Mutating a nanobody against an ImmA/IrrE family peptidase

The target was an ImmA/IrrE family metallo-endopeptidase from Lactiplantibacillus, or possibly one domain of it. The site was a largely helical surface, bordered by loops and the target's N-terminus.

Target sequence: MKYSELYSQGFIKKLNEINDVPGIDENQSVPSDYIDVEDMLKKLGFTALKQDLQTSCSDAKDNVITIDATENKDRQRLIMAHELGHVFYRKRNAKRNDPFDGYSSKQCSSEVFANAFATQLLMPKLLVKGHVTQVIDDLGIDTNKISADEYDRIVSKTAKIMIVSKQAMDYRISKLKIFVPMGE

Starting nanobody: QVQLQESGGGLVQAGGSLRLSCAASGRNIFLPIMGWFRQAPGKEREFVAAINALRGTTNYADSVKGRFTISRDNAKNTVYLQMNSLKPEDTAVYYCAASGREVTPSEAKYWGQGTQVTVSS

Folding the sequences together gives this model.
Amino acid sequence: MKYSELYSQGFIKKLNEINDVPGIDENQSVPSDYIDVEDMLKKLGFTALKQDLQTSCSDAKDNVITIDATENKDRQRLIMAHELGHVFYRKRNAKRNDPFDGYSSKQCSSEVFANAFATQLLMPKLLVKGHVTQVIDDLGIDTNKISADEYDRIVSKTAKIMIVSKQAMDYRISKLKIFVPMGE
Amino acid sequence: QVQLQESGGGLVQAGGSLRLSCAASGRNIFLPIMGWFRQAPGKEREFVAAINALRGTTNYADSVKGRFTISRDNAKNTVYLQMNSLKPEDTAVYYCAASGREVTPSEAKYWGQGTQVTVSS
Repeated sequence: MKYSELYSQGFIKKLNEINDVPGIDENQSVPSDYIDVEDMLKKLGFTALKQDLQTSCSDAKDNVITIDATENKDRQRLIMAHELGHVFYRKRNAKRNDPFDGYSSKQCSSEVFANAFATQLLMPKLLVKGHVTQVIDDLGIDTNKISADEYDRIVSKTAKIMIVSKQAMDYRISKLKIFVPMGE
Repeated sequence: QVQLQESGGGLVQAGGSLRLSCAASGRNIFLPIMGWFRQAPGKEREFVAAINALRGTTNYADSVKGRFTISRDNAKNTVYLQMNSLKPEDTAVYYCAASGREVTPSEAKYWGQGTQVTVSS
């Protein structure tokens, strides 16, 4: 699938505008089963600086995103996406000319936005749905009657494919309502 | 429930072209593998073409390579088969098929009703 098919219209263009670079070709096919956020950062003009952080507080300043090298890959990728979310939020708000826009909820809105941004960037709807369908068929699961153990296996395998934590994938699958109970 | 709806079949002269479409509708599901099979009278159903939306790959039967092109609109969950340089041997009922795994000749989970393609000499 292409980047333009995974995200909302104009989203990739807005990412490219952060540093005014050619950036990501939205018509490019995603080269893997997961979103390569580190590659995206490089194309957008960021440097991912990996350091051993004792009391980690990731940060994005002067196009450098600092990542704790001692974290596992799932966590590092989540942090990269989260910090990109902060940068995107700040650039978007800095262009607004409304003196009340974002004024009353700056910090709280920024963290909530960055968490939602990271989730949606790493786990776009169509890609998640496609991998879930593939995992269901590979495991031979009957979608009319999914047990708790089968659900857990679907979430775990899909999380591994997309290189995210099981908890993050469980949250995303729930939010997308992929497995709505039949009693609905 | 997932439903596959084919369209675009009909009668065409040899050497002509047709474009088949198949739209998937139903529950909140994305079908990563979509493709086409065909069945001529008195023959077994045979594979024609498939597209894997997750990998962006296509696969064709040898008998249609270079003449047929499969494509997909992932947002509409719709697959297309562009059929060029049609021959009388291409006369068949064309079935849309979909799966969560790679489409092999025997393992598609969802099937359309079929659309007739008739190629006259």

Every structure and effect described here came from a computer model's assessment of the interface, and none was measured. Residues are numbered sequentially along each chain, not by an antibody scheme.

In the starting complex, CDR1 of the binder lay against a target helix. Binder F30 packed against target M1, L126, K129 and G130 and made a backbone hydrogen bond to T133. Binder P32 rested on target G130 and T133, and binder N28 hydrogen-bonded to target K129. In CDR2, L54 covered target G130 and H131, while A53 paired its backbone with that of target M1. Framework N74 met target M1 and hydrogen-bonded to E5. CDR3 held target D137 through the backbone of G100 and a salt bridge from K109. All mutations were in the binder, and each variant was compared with its parent, the best design up to that point.

With I29→V, predicted affinity decreased. This CDR1 isoleucine had only grazed target T133, and the variant could not be placed reliably, so the contacts did not explain the cost of removing a methyl group. The parent was kept.

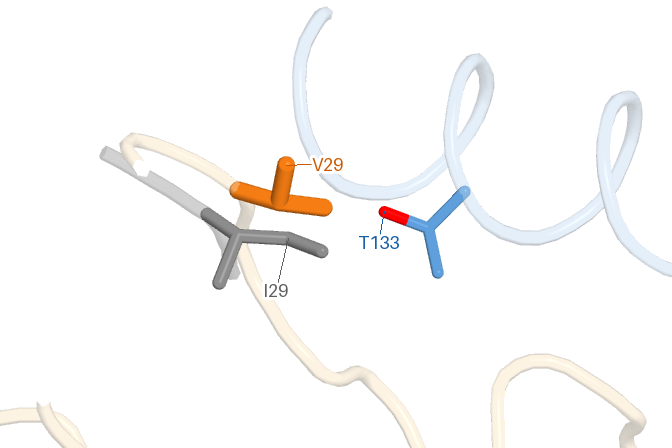
I29→V beside target T133, with the old side chain gray, the new one orange and the target blue. Dashes in these pictures mark polar contacts in a single prediction; some don't hold up in repeat predictions, and the text doesn't count them.

The variant I29→V + I33→A + K109→R was expected to be a stronger binder and became the parent. Neither V29 nor A33 in CDR1 had a lasting contact with the target. R109 kept the salt bridge to target D137 and also packed against it, plausibly because a flat guanidinium group suits a carboxylate. Since I29→V alone had been unfavorable, the gain probably involved the other mutations, but their shares could not be separated.

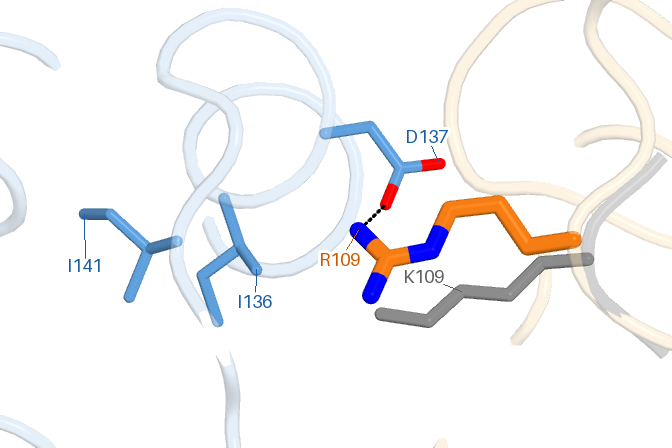
K109→R with target I136, D137 and I141.

S99→V made the nanobody much less likely to bind, by the model, and was dropped. The CDR3 serine had brushed target D137, whereas valine brushed Q134. Binder P32 gained packing on target Q134, but the backbone bond from binder G100 to target D137 disappeared. The branched side chain may have pushed the loop out of position.

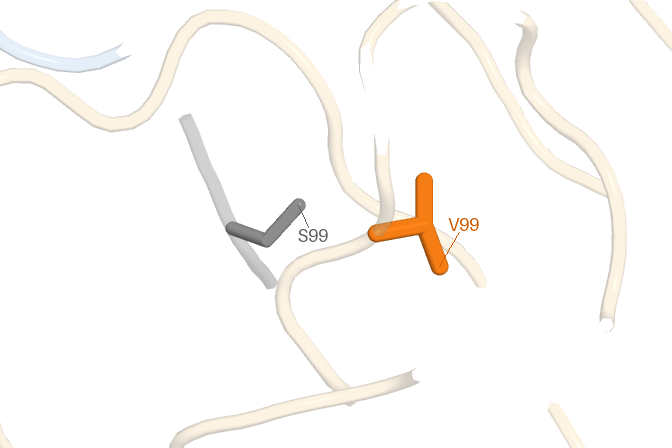
S99→V, with the parent laid onto the variant's pose.

Predicted affinity increased with R55→Q, which was carried forward. The CDR2 arginine had made no persistent contact, and glutamine lightly touched target Q134. A shorter, neutral amide may have sat more comfortably there, although so faint a contact explained little.

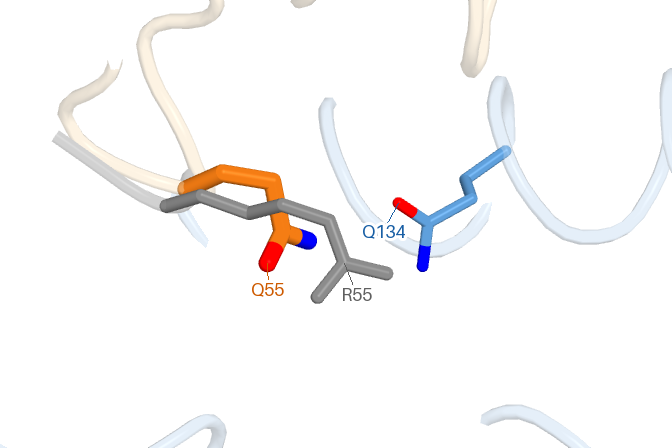
R55→Q near target Q134.

N28→K was expected to give a weaker binder and was not kept. In the parent, N28 hydrogen-bonded to target K129 and to the backbone of target L176. Lysine made only a backbone hydrogen bond to K129. The short amide apparently bridged these partners better than a long side chain that brought positive charge near a target lysine.

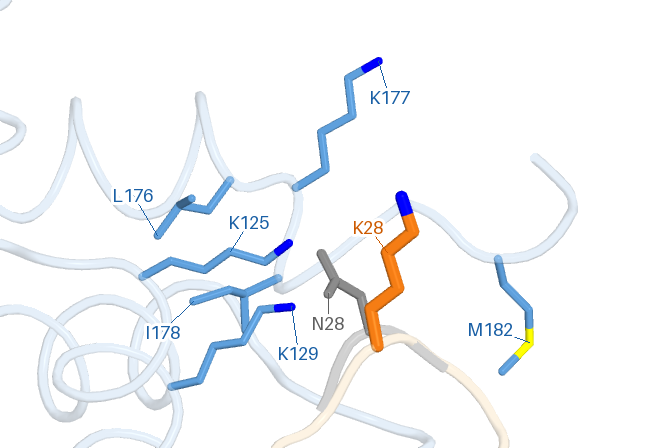
N28→K among target residues including K125, K129, L176 and K177.

For F30→Y + G100→D + R109→Y, predicted affinity fell sharply, and the parent stayed. No dependable complex emerged, so any explanation rested on the old contacts. The mutations added a hydroxyl to the ring packed against target K129 and G130, put an acid beside target D137, and removed the positive charge paired with that aspartate. Any of these could have contributed.

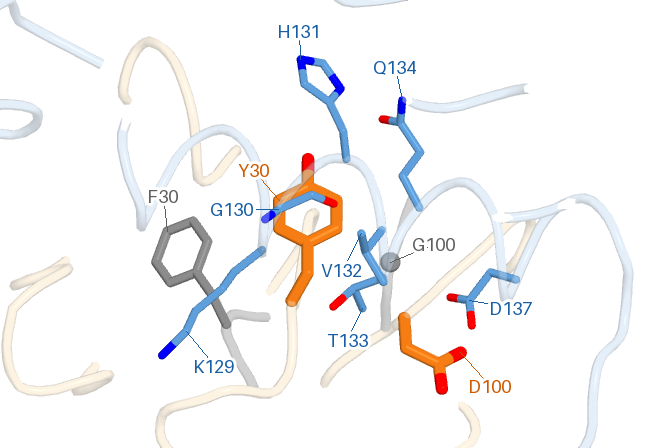
F30→Y and G100→D laid onto the parent's pose, with target K129 through Q134 and D137.

By the model, V29→N was far less likely to bind, and it was discarded. Valine's light touch on target T133 was lost, although binder S99 gained a hydrogen bond to target D137. These contacts did not account for so large an effect. A hydrophobic residue here may help shape CDR1, which would also fit the earlier preference for isoleucine over valine.

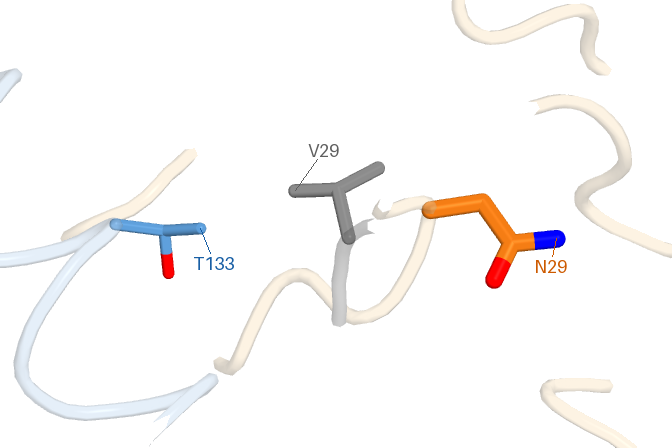
V29→N beside target T133.

The combination N28→I + S99→G + G100→S was expected to be a much weaker binder and was set aside. Isoleucine lost the hydrogen bonds to target K129 and L176 and merely skimmed T143, while G99 had no stable contact. S100 packed against and hydrogen-bonded to target Q134 and D137. Elsewhere, however, binder L54 left target H131, and binder N74 lost its packing on M1 and its bond to E5. The nanobody seemed to have shifted, gaining CDR3 contacts at the expense of the other side of the interface.

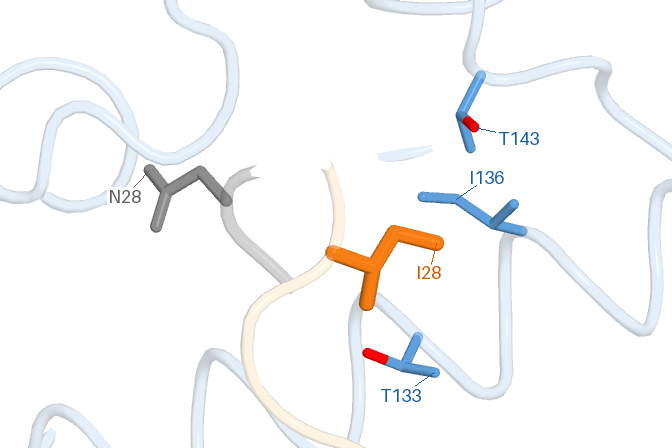
N28→I with target T133, I136 and T143, the parent laid onto the variant's pose.

A large decrease in predicted affinity followed L54→G + S99→L + G100→A, leaving the parent unchanged. The model found no convincing placement. Glycine removed the side chain that had covered target G130 and H131, while the CDR3 mutations added bulk near target D137. Lost packing and crowding were both plausible causes.

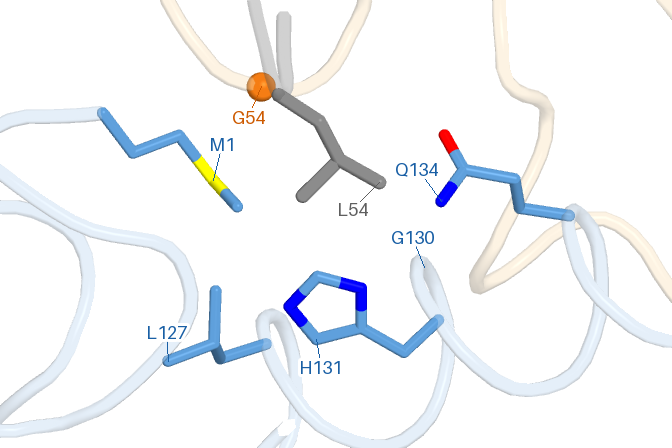
L54→G laid onto the parent's pose, near target G130, H131 and Q134.

F30→Q + L31→S + R109→N was much less likely to bind, by the model, and was rejected. Its binding geometry was uncertain. Polar residues replaced the packed phenyl ring and a leucine that had grazed target T133. Neutral asparagine also could not reproduce the salt bridge to target D137 made by R109, which in this parent hydrogen-bonded to the backbone of target I141 as well. No single mutation could be blamed.

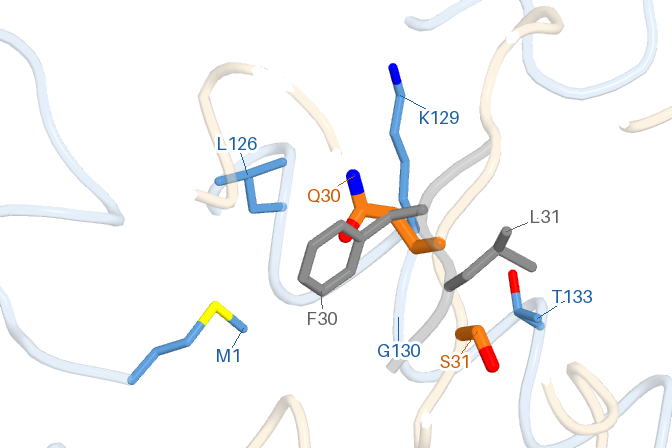
F30→Q and L31→S laid onto the parent's pose, with target M1, L126, K129, G130 and T133.

G100→Q alone greatly decreased predicted affinity and was not retained. Glycine had bonded to target D137 through its backbone, and the glutamine variant had no trustworthy pose. That close approach probably left little room for a side chain, or required a backbone shape that glycine adopts most easily.

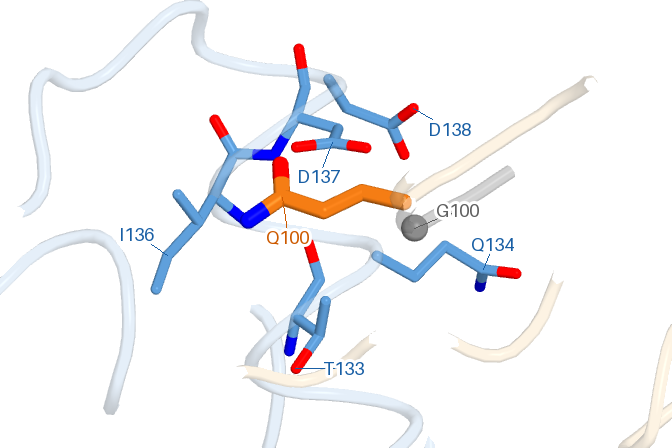
G100→Q laid onto the parent's pose, near target T133, Q134 and D137.

With E107→K, the nanobody was more likely to bind, by the model, and this variant became the parent. Neither residue at this CDR3 position made steady contact with the target. Nevertheless, binder L54 gained packing on target Q134, and binder R101 gained a backbone hydrogen bond to target D137. The charge reversal may have acted indirectly, by adjusting the loop or by making it more attractive to the acidic D137 and D138 of the target.

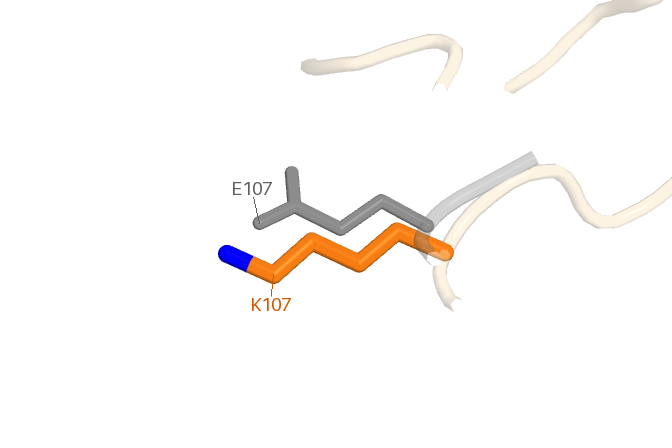
E107→K in the binder's CDR3.

L31→G was expected to be a far weaker binder, so leucine stayed. Both residues only grazed target T133. Binder L54 gained packing on target M1, but the backbone bond from binder R101 to target D137 was lost. Leucine may have supported the binding loops in a way that flexible glycine could not.

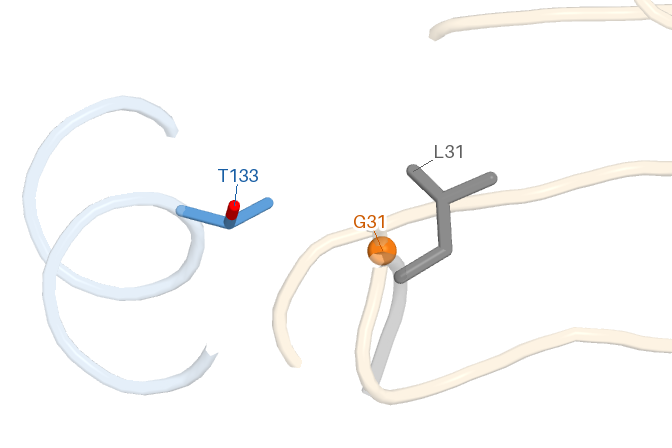
L31→G beside target T133.

Predicted affinity decreased for A33→G + V103→I + R109→K, and the parent was retained. Positions 33 and 103 had no regular target contact before or after. Lysine preserved the salt bridge to target D137 but lacked arginine's bond to the I141 backbone, and binder R101 lost its backbone bond to D137. This fitted a preference for arginine, which can donate hydrogen bonds to several partners, though the other mutations may also have mattered.

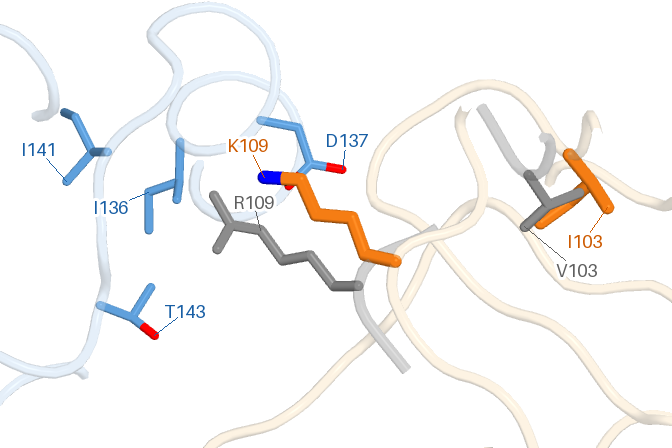
R109→K and V103→I with target I136, D137, I141 and T143.

The model rated G100→N as much less likely to bind, and it was dropped. Where glycine had bonded to target D137, asparagine gave no reliable complex. Its amide was shorter than glutamine's yet also poorly tolerated, again suggesting a limit set by space or backbone shape.

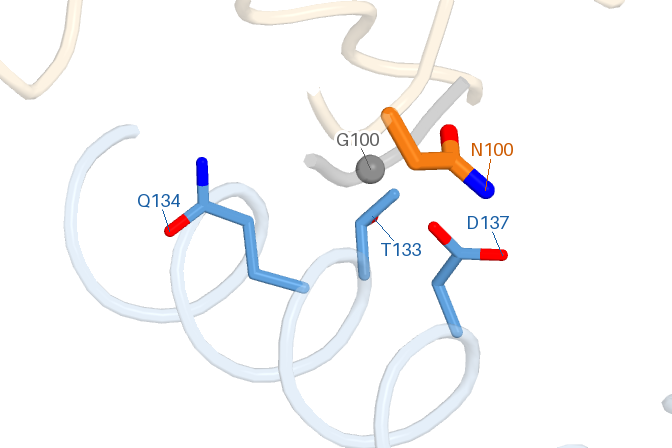
G100→N with target T133, Q134 and D137.

N28→D + P32→F + L54→Y was expected to be a much weaker binder and was not adopted. No credible pose was obtained. Aspartate might in principle have paired with target K129, but large rings replaced the proline on target G130 and T133 and the leucine on G130, H131 and Q134. Crowding against the helix was a reasonable guess, although the mutations were not tested separately.

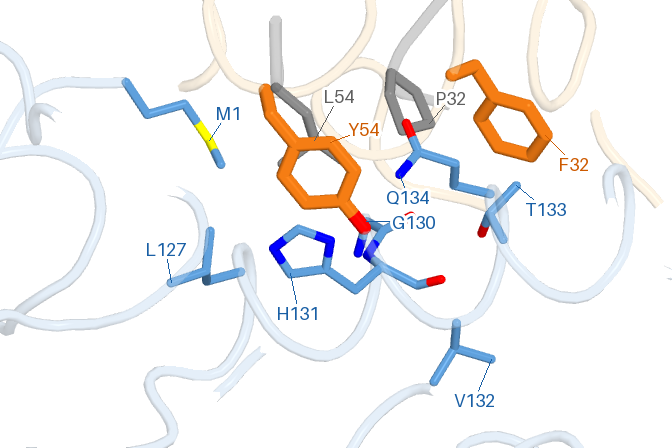
L54→Y and P32→F laid onto the parent's pose, with target M1, L127 and G130 through Q134.

The best design overall carried I29→V + I33→A + R55→Q + E107→K + K109→R. Its predicted affinity was far higher than that of the starting nanobody, and its interface was modelled with confidence. In it, binder R101 also packed against target Q134 and D138 and formed a salt bridge with D138.

Final nanobody: QVQLQESGGGLVQAGGSLRLSCAASGRNVFLPAMGWFRQAPGKEREFVAAINALQGTTNYADSVKGRFTISRDNAKNTVYLQMNSLKPEDTAVYYCAASGREVTPSKARYWGQGTQVTVSS

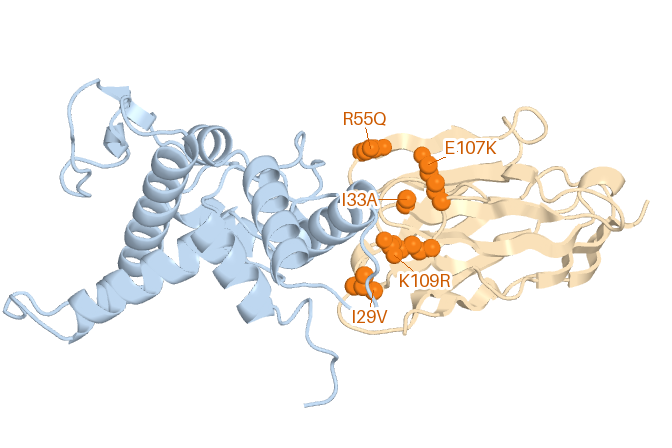
The whole final complex, with the target pale blue, the binder pale orange and the side chains that differ from the start as orange spheres.

Taken together, the predictions favored a binder that laid nonpolar side chains around target G130: an aromatic ring at binder position 30, a compact proline at 32 and leucine at 54, although these were only changed in combinations. Neutral amides served the edges, with binder N28 at target K129 and the unmutated N74 at target E5. At the acidic patch of target D137 and D138, the favored binder had a small serine at 99, glycine at 100 and arginines at 101 and 109. Lysine over glutamate at 107 and glutamine over arginine at 55 were also preferred, despite little or no direct contact. The predictions argued against lysine at 28, added bulk at 99 or 100, and loss of the hydrophobic side chains at 29 and 31, even though those hardly touched the target.